# Reading the interface between a minibinder and a plasmid stabilization protein

The starting design was an 80-residue helical minibinder set against a plasmid stabilization protein from Micrococcales.

Target sequence: MRFTQREHPEARDELRAGALWYDDPATGQELLDATLHARRSIAAAPDAWPPFGIEDRPPVVRKKRVRGFPYLVIYYVMAGEIVIVAYAHEKRLPGYWAQRVEKLT

Starting binder sequence: NKKKKMNKKDEKEFKKKLLKRLEKLVEEFKKNPGITLIDLNSMFAKDYNKVAKEFPEYDTEDVLEELLPLMEELLDKAKQ

Structure prediction before any mutation:
Amino acid sequence: MRFTQREHPEARDELRAGALWYDDPATGQELLDATLHARRSIAAAPDAWPPFGIEDRPPVVRKKRVRGFPYLVIYYVMAGEIVIVAYAHEKRLPGYWAQRVEKLT
Amino acid sequence: NKKKKMNKKDEKEFKKKLLKRLEKLVEEFKKNPGITLIDLNSMFAKDYNKVAKEFPEYDTEDVLEELLPLMEELLDKAKQ
Repeated sequence: MRFTQREHPEARDELRAGALWYDDPATGQELLDATLHARRSIAAAPDAWPPFGIEDRPPVVRKKRVRGFPYLVIYYVMAGEIVIVAYAHEKRLPGYWAQRVEKLT
Repeated sequence: NKKKKMNKKDEKEFKKKLLKRLEKLVEEFKKNPGITLIDLNSMFAKDYNKVAKEFPEYDTEDVLEELLPLMEELLDKAKQ
């Protein structure tokens, strides 16, 4: 029983760049695998992970830790769908991804 | 912010409490098949947060993550 997911193109680019940053390709692959595991955890319980939003209005932006790596999966839920907006390195400024979040009209 | 990793004793108690609430949620789902996936997600998140508040000094995210496969299995069986 899982919500469907979609991924912002800039988030995909971040993950690819993050994986390629490691000299050892096996370490980069471990990041990719850990990220997939984090996304499965999100899909299993999308409202259970901590809020991480900059703004006080919907949608609620949340974060999920990527085990073993300094990355967060940044996402929100809209219309029963999970939207992945960033794979954010923990040292980046919180909210740099804010323009990727769809606003309600 | 500076929550510590759960010790074995408190982890076991946390799992026991969360699983009891999950069992009740599964029974509600069986009684009311009109409960949506969105409803189940919201109900589970509220239950998780209530149990987590009983262990305020601990980071409970990794233990929650470990239990998710069992939760999915129980809910899938309840649909059948």

The binder met the target mainly through its second and third helices. On helix 2, L37, I38 and L40 lay against a patch formed by the target's M1, F3 and G80. Binder N41 hydrogen bonded to target D47, including its backbone, while binder F44 and A45 rested on the same target loop.

Binder D59, just before helix 3, joined E61 and D62 in forming salt bridges with target R65. Binder E65 paired with target K64 and hydrogen bonded to the target's H37 and S41. Further along, binder L64, L68 and M71 covered the surface around target W49 and A44, and E72 and L75 reached the target's N-terminus.

Every structure here was a computed model, and every binding outcome a prediction drawn from such models. Each step was compared with the running best, initially the starting design.

## 1. Positions 11, 66 and 79

The first step changed the binder from E to I at position 11, E to R at position 66 and K to E at position 79. It ranked about the same, so the starting design stayed.

Position 11 had no steady target contact either way, and position 66 only grazed target R67. The new E79 hydrogen bonded to the backbone of target M1, but binder D62 lost its salt bridge with target R65. Gains and losses may have cancelled.

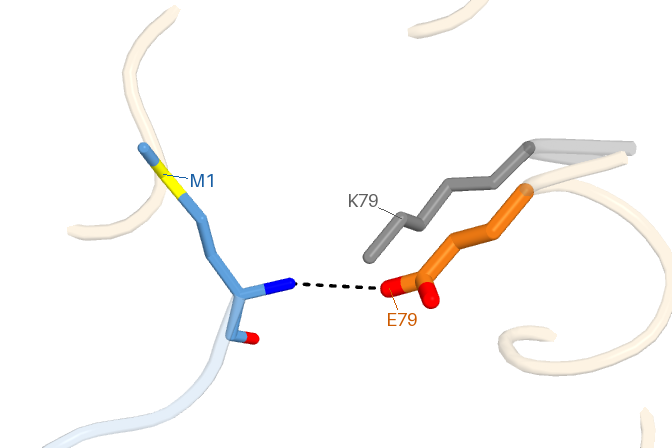
K to E at position 79 beside target M1, with the old side chain gray, the new one orange and target residues blue. These views use one predicted model apiece and draw its polar contacts as dashes; the text counts only contacts that most of the models share.

## 2. Position 75

Changing L to M at position 75 left predicted binding essentially unchanged, and the mutation was not kept.

The leucine had rested on target M1, whereas methionine found no steady partner. That contact apparently contributed little.

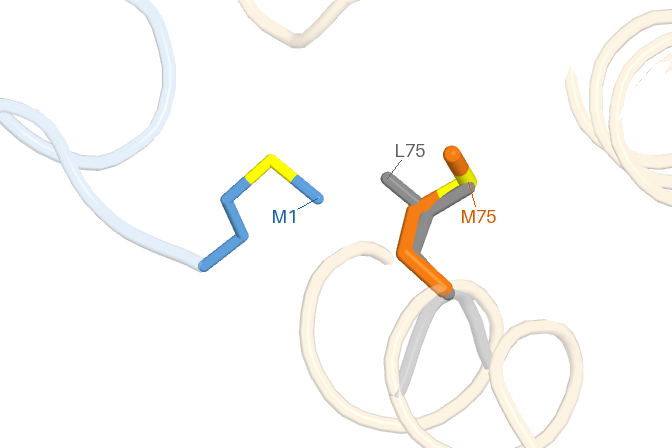
L to M at position 75, with target M1.

## 3. Position 68

Next came L to H at position 68, which ranked worse and was dropped.

Leucine had packed against the target's S41, A44 and W49. Histidine kept the first two and hydrogen bonded to the serine, but lost the tryptophan. A polar bond was probably poor compensation for the nonpolar fit against that ring.

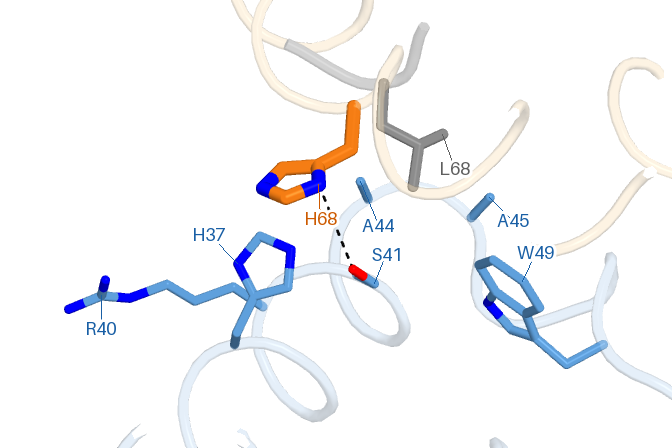
L to H at position 68, among target residues including S41, A44 and W49.

## 4. Position 45

The mutation A to K at position 45 was strongly disfavored by the calculation, and alanine stayed.

The binder's alanine had sat against target D47, so a lysine might have seemed a natural charge partner. Yet the complex could no longer be modeled with confidence. Too little room for a long side chain was a plausible cause, though no reliable contacts were available to confirm it.

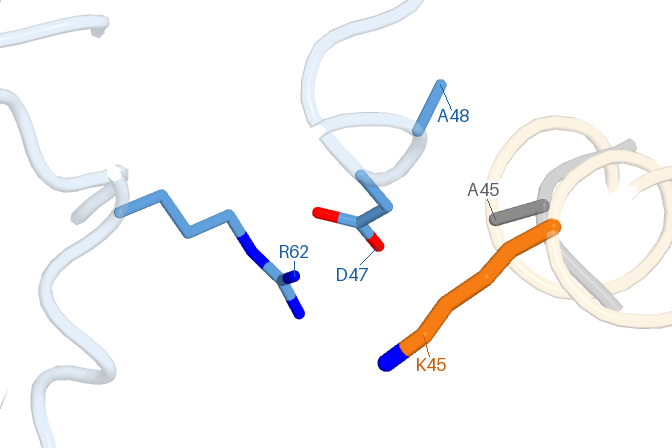
A to K at position 45, with target D47, A48 and R62.

## 5. Position 38

With I to L at position 38, the design ranked level with the running best and did not replace it.

The side chain moved its contact from target G80 to target F3. The two nonpolar isomers seemed to serve this patch about equally well.

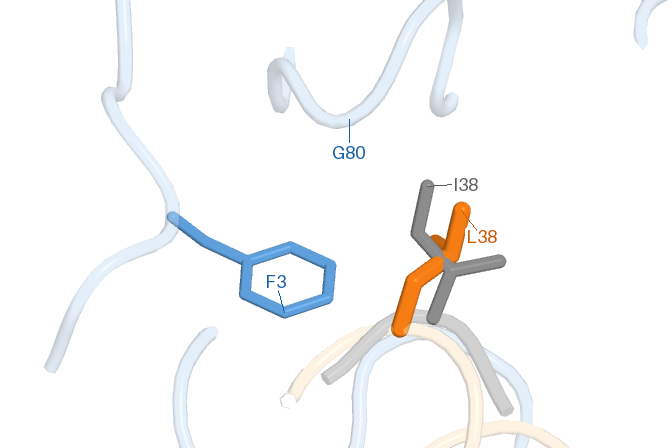
I to L at position 38, with target F3 and G80.

## 6. Position 72

The calculation was indifferent to E to Q at position 72, so glutamate remained.

Removing the charge ended a salt bridge with target R2, and glutamine only brushed that residue and target A44. This ion pair was evidently dispensable, perhaps because water competes well for charges at the edge of an interface.

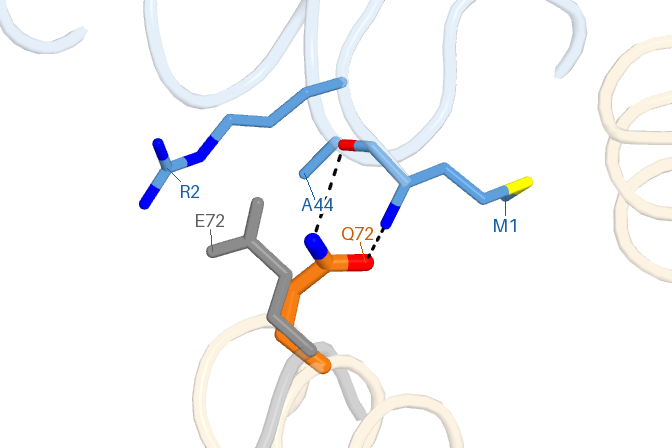
E to Q at position 72, with target M1, R2 and A44.

## 7. Positions 41 and 68

This step combined N to L at position 41 with L to I at position 68. The pair was predicted to weaken binding greatly and was discarded.

Binder I68 kept the same target partners as before. Binder L41 still touched target F3 and P46, but its hydrocarbon side chain could not reproduce asparagine's hydrogen bonds to target D47. That loss was the likelier cause, although the two mutations were not separated.

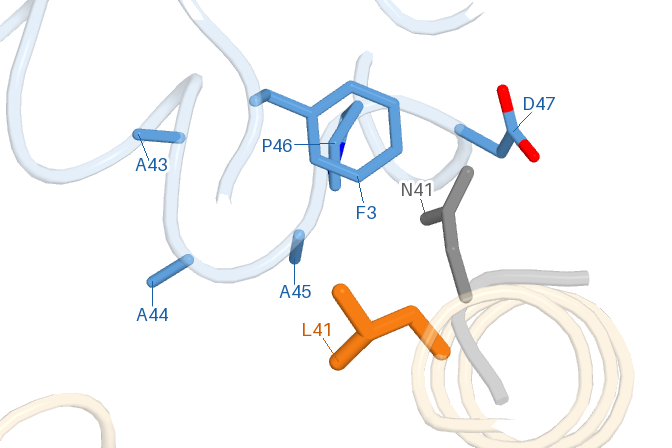
N to L at position 41, with target residues including F3, P46 and D47.

## 8. Position 66

Shortening E to D at position 66 ranked better, and this design became the running best.

Glutamate had hardly reached target R67, whereas aspartate formed a salt bridge with it, and the neighboring binder E65 now packed against that arginine too. The charge was unchanged, so the gain probably came from where the shorter side chain held it. Binder L40 and L75 slipped off target M1 without cancelling the benefit.

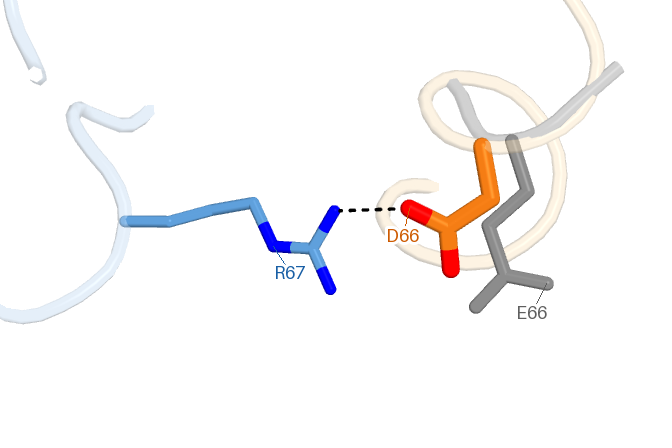
E to D at position 66, with target R67.

## 9. Positions 37, 59 and 71

Three mutations came together: L to W at position 37, D to I at position 59 and M to L at position 71. The calculation disfavored the set, and none was kept.

The bulky tryptophan retained target M1 and R2 but lost F3. Isoleucine gave up the salt bridge with target R65, and L71 no longer reached target A44. Each position lost something, so the cost could not be assigned to any one.

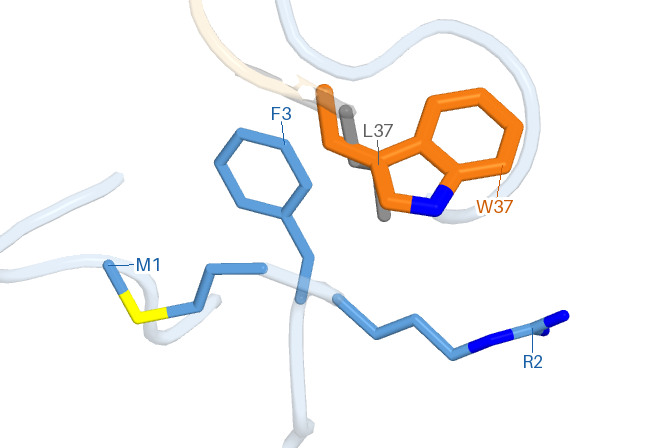
L to W at position 37, with target M1, R2 and F3.

## 10. Position 65

The design carrying E to W at position 65 ranked far worse and was set aside.

In the running best, this glutamate hydrogen bonded to target H37 and bridged both target K64 and R67. With tryptophan, no dependable binding arrangement emerged. A large neutral ring presumably suited this polar, positively charged site poorly.

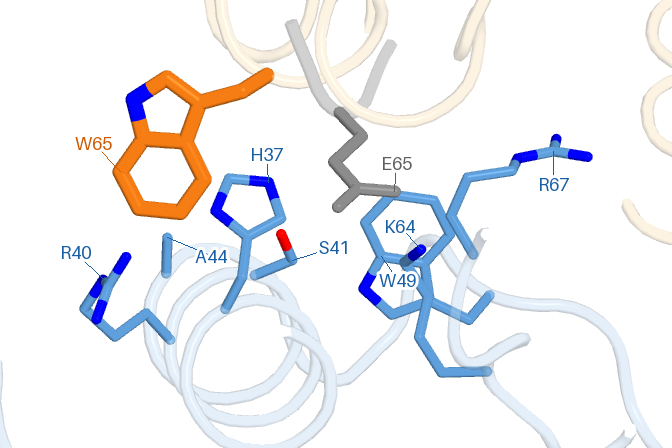
E to W at position 65, among target residues including H37, S41, K64 and R67.

## 11. Positions 41, 44 and 71

Here the mutations were N to P at position 41, F to L at position 44 and M to L at position 71. Together they were predicted to weaken binding, and the running best stood.

Binder P41 touched only target F3, with no hydrogen bonds to target D47, and proline may also have strained the helix. Binder L44 kept its contact with target A45, while L71 again lost target A44. The missing hydrogen bonds echoed step 7, but other causes remained possible.

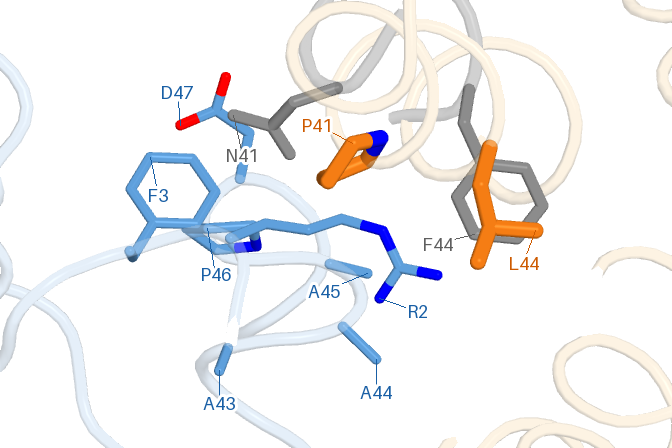
N to P at position 41 and F to L at position 44, with target residues including F3, A45, P46 and D47.

## 12. Positions 37, 62 and 79

The next design carried L to D at position 37, D to F at position 62 and K to R at position 79. It was favored by the calculation and became the running best with all three.

Binder D37 stayed against target F3 and added a hydrogen bond to the backbone of target R2. Binder F62 traded salt bridges with target R65 and R67 for packing against both, as an aromatic ring can do with arginine. Next door, binder E61 gained a salt bridge with target K64 and a hydrogen bond to the backbone of target R65. Position 79 still only skimmed target M1. Positions 37 and 62 looked the likelier contributors, though neither was tested alone.

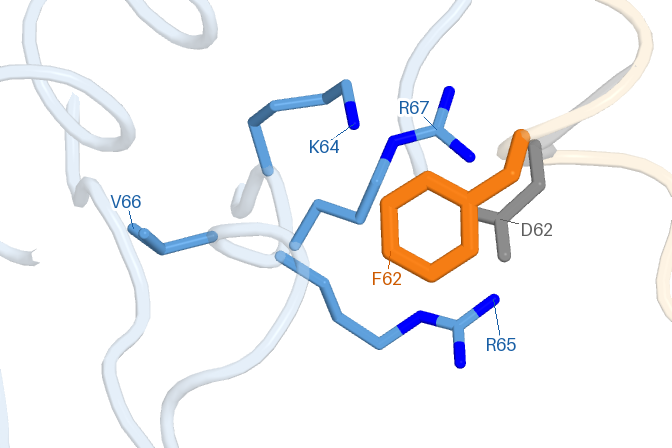
D to F at position 62, with target K64, R65, V66 and R67.

## 13. Positions 61 and 62

Pairing E to A at position 61 with F to K at position 62 ranked far worse, and both were rejected.

Alanine kept only the contact with target W49, losing all of glutamate's links to target K64 and R65. Binder K62 made a hydrogen bond to target R67 through its own backbone, but the ring's packing was gone, as was binder D59's salt bridge. Removing an acid and adding a base beside these positive target residues probably compounded the damage.

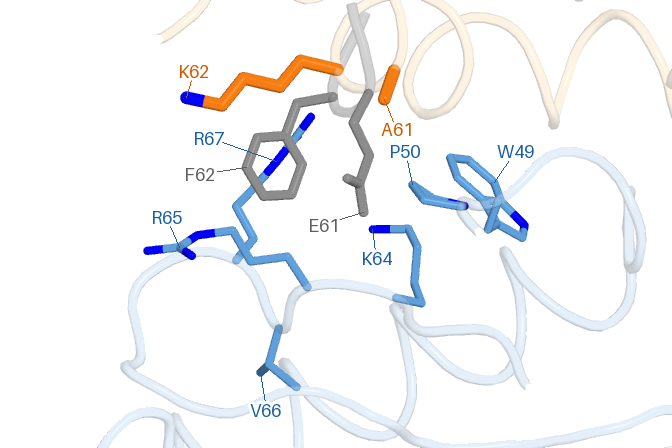
E to A at position 61 and F to K at position 62, with target residues including W49, K64, R65 and R67.

## 14. Positions 61 and 76

The calculation disfavored E to N at position 61 together with D to G at position 76, leaving the running best in place.

Like alanine before it, the neutral asparagine touched only target W49. Binder D76 had scarcely met target R2, so the lost bonds to target K64 and R65 offered the more direct explanation. Glycine could also have loosened the helix.

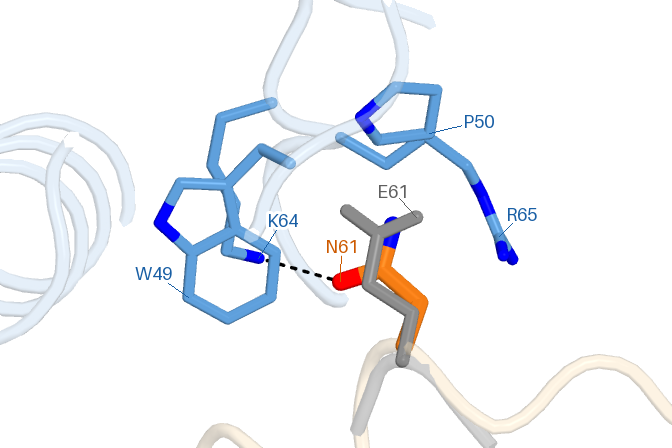
E to N at position 61, with target W49, P50, K64 and R65.

## 15. Positions 41 and 42

This step introduced N to S at position 41 and S to K at position 42. It was predicted to strengthen binding, and both mutations entered the running best.

The binder's new S41 preserved the hydrogen bonds to target D47, including the one to its backbone, and still touched target M1 and F3. Binder E65 switched its hydrogen bond from target H37 to target S41. Binder K42 made only glancing contact with target D47, though its charge may have helped at a distance. The contacts did not settle which mutation mattered, but a smaller polar residue could evidently do asparagine's job.

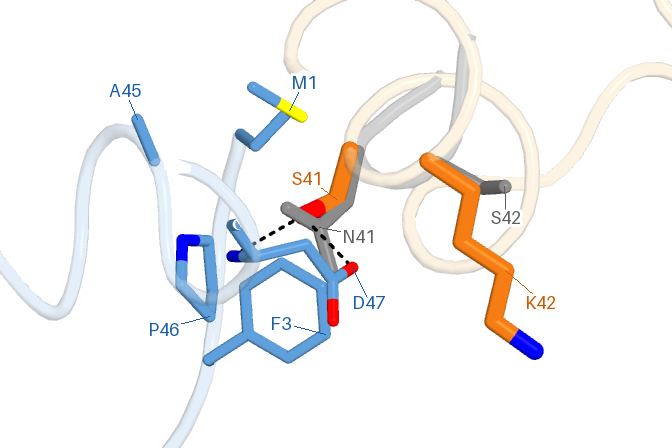
N to S at position 41 and S to K at position 42, with target residues including M1, F3 and D47.

## 16. Position 65

A single mutation, E to T at position 65, was predicted to weaken binding sharply and was not carried forward.

Threonine hydrogen bonded to target H37 and contacted target R40, but the salt bridges with target K64 and R67 disappeared. The binder shifted on the target, and its D37 lost hold of target R2 and F3. With both a large and a small neutral replacement faring badly, glutamate's charge and reach seemed central to positioning the binder.

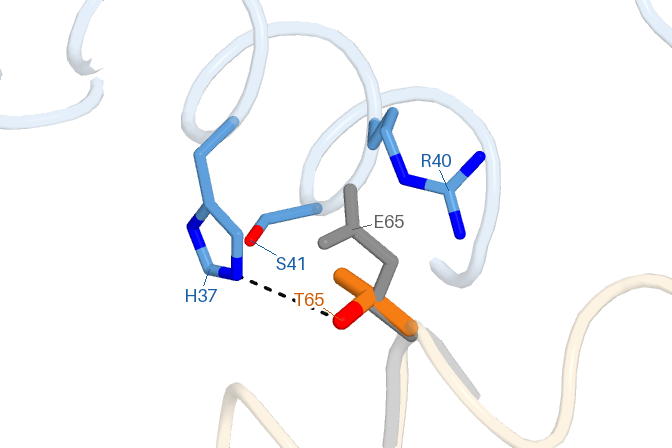
E to T at position 65, with the old binder overlaid on the new pose and target H37, R40 and S41 drawn.

## 17. Positions 40 and 68

The combination of L to V at position 40 and L to M at position 68 made no appreciable difference to the ranking, and both leucines stayed.

Valine fell short of target M1. Methionine kept the target's S41, A44 and W49 and added its A45. A flexible nonpolar chain thus appeared able to stand in for leucine at position 68.

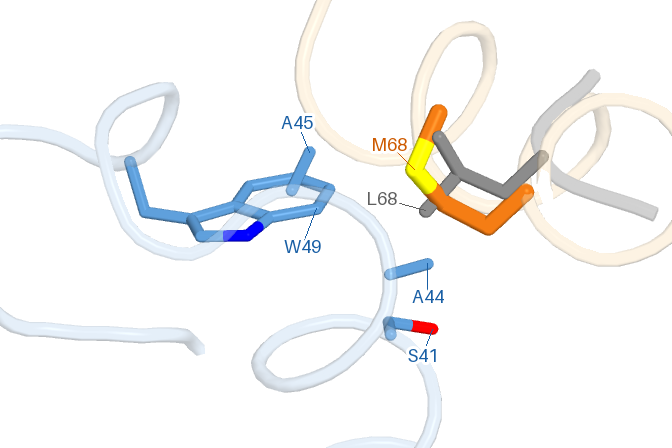
L to M at position 68, with target S41, A44, A45 and W49.

## 18. Positions 41 and 68

Changing S to I at position 41 and L to A at position 68 was heavily disfavored by the calculation, so neither was adopted.

Isoleucine packed on target F3 and P46 but made no hydrogen bonds to target D47. Alanine reached only target S41, losing target A44 and W49. A polar attachment and a nonpolar one went at once, and either or both could have explained the drop.

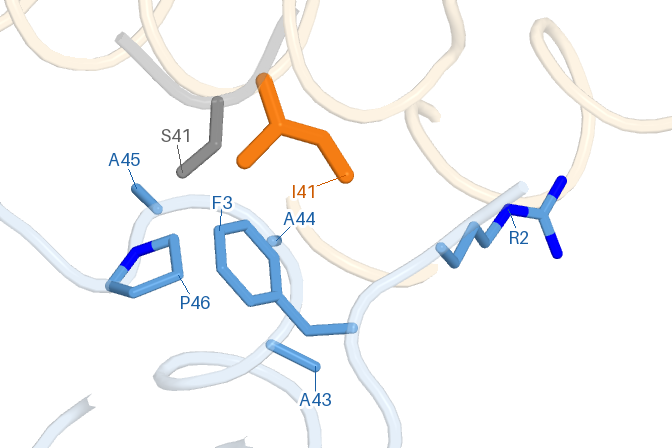
S to I at position 41, with the old binder overlaid on the new pose and target residues including F3 and P46 drawn.

## 19. Position 68

With L to E at position 68, the design ranked worse, and leucine was retained.

Glutamate formed a new salt bridge with target R40 and still touched target A44, but left target S41 and W49. As with histidine, a new polar interaction apparently could not repay the loss of packing on the tryptophan.

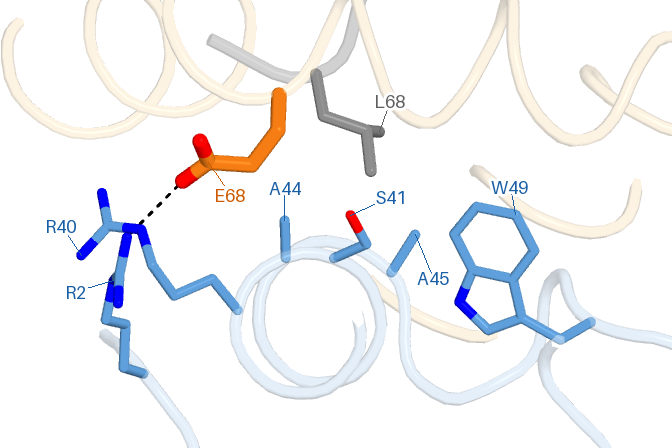
L to E at position 68, among target residues including R40, S41, A44 and W49.

## What the predictions favor

The overall best design came from step 15. It ranked far better than the start and had a confidently modeled interface, with D37, S41, K42, F62, D66 and R79 as its new residues.

Final binder sequence: NKKKKMNKKDEKEFKKKLLKRLEKLVEEFKKNPGITDIDLSKMFAKDYNKVAKEFPEYDTEFVLEDLLPLMEELLDKARQ

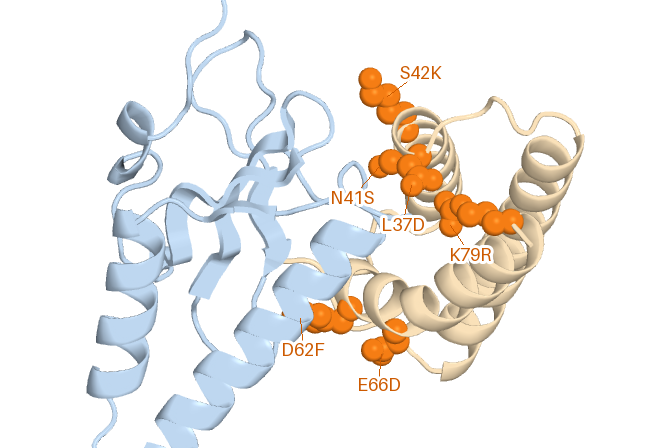
The final complex, with the target pale blue, the binder pale orange and the side chains that differ from the start as orange spheres.

Against the target's basic stretch of K64, R65 and R67, the predictions favor well-placed acids: glutamate at binder positions 61 and 65, and aspartate at 66. The evidence was cleanest at 65 and 66, which were mutated alone. Phenylalanine at binder position 62 and aspartate at 37 suited the target's arginines and N-terminal backbone respectively, though they arrived together.

Facing target D47, the predictions favor a small hydrogen-bonding residue such as serine at binder position 41, with alanine retained at 45. Binder position 68 calls for a nonpolar chain long enough to reach target W49, such as leucine or methionine. Binder positions 38, 72 and 75 tolerated the conservative changes tried.

The changes to avoid, by these predictions, are removing the charge at binder position 61 or 65, putting lysine at 45, giving up the hydrogen bonds at 41, and making 68 polar, even in exchange for a new hydrogen bond or salt bridge.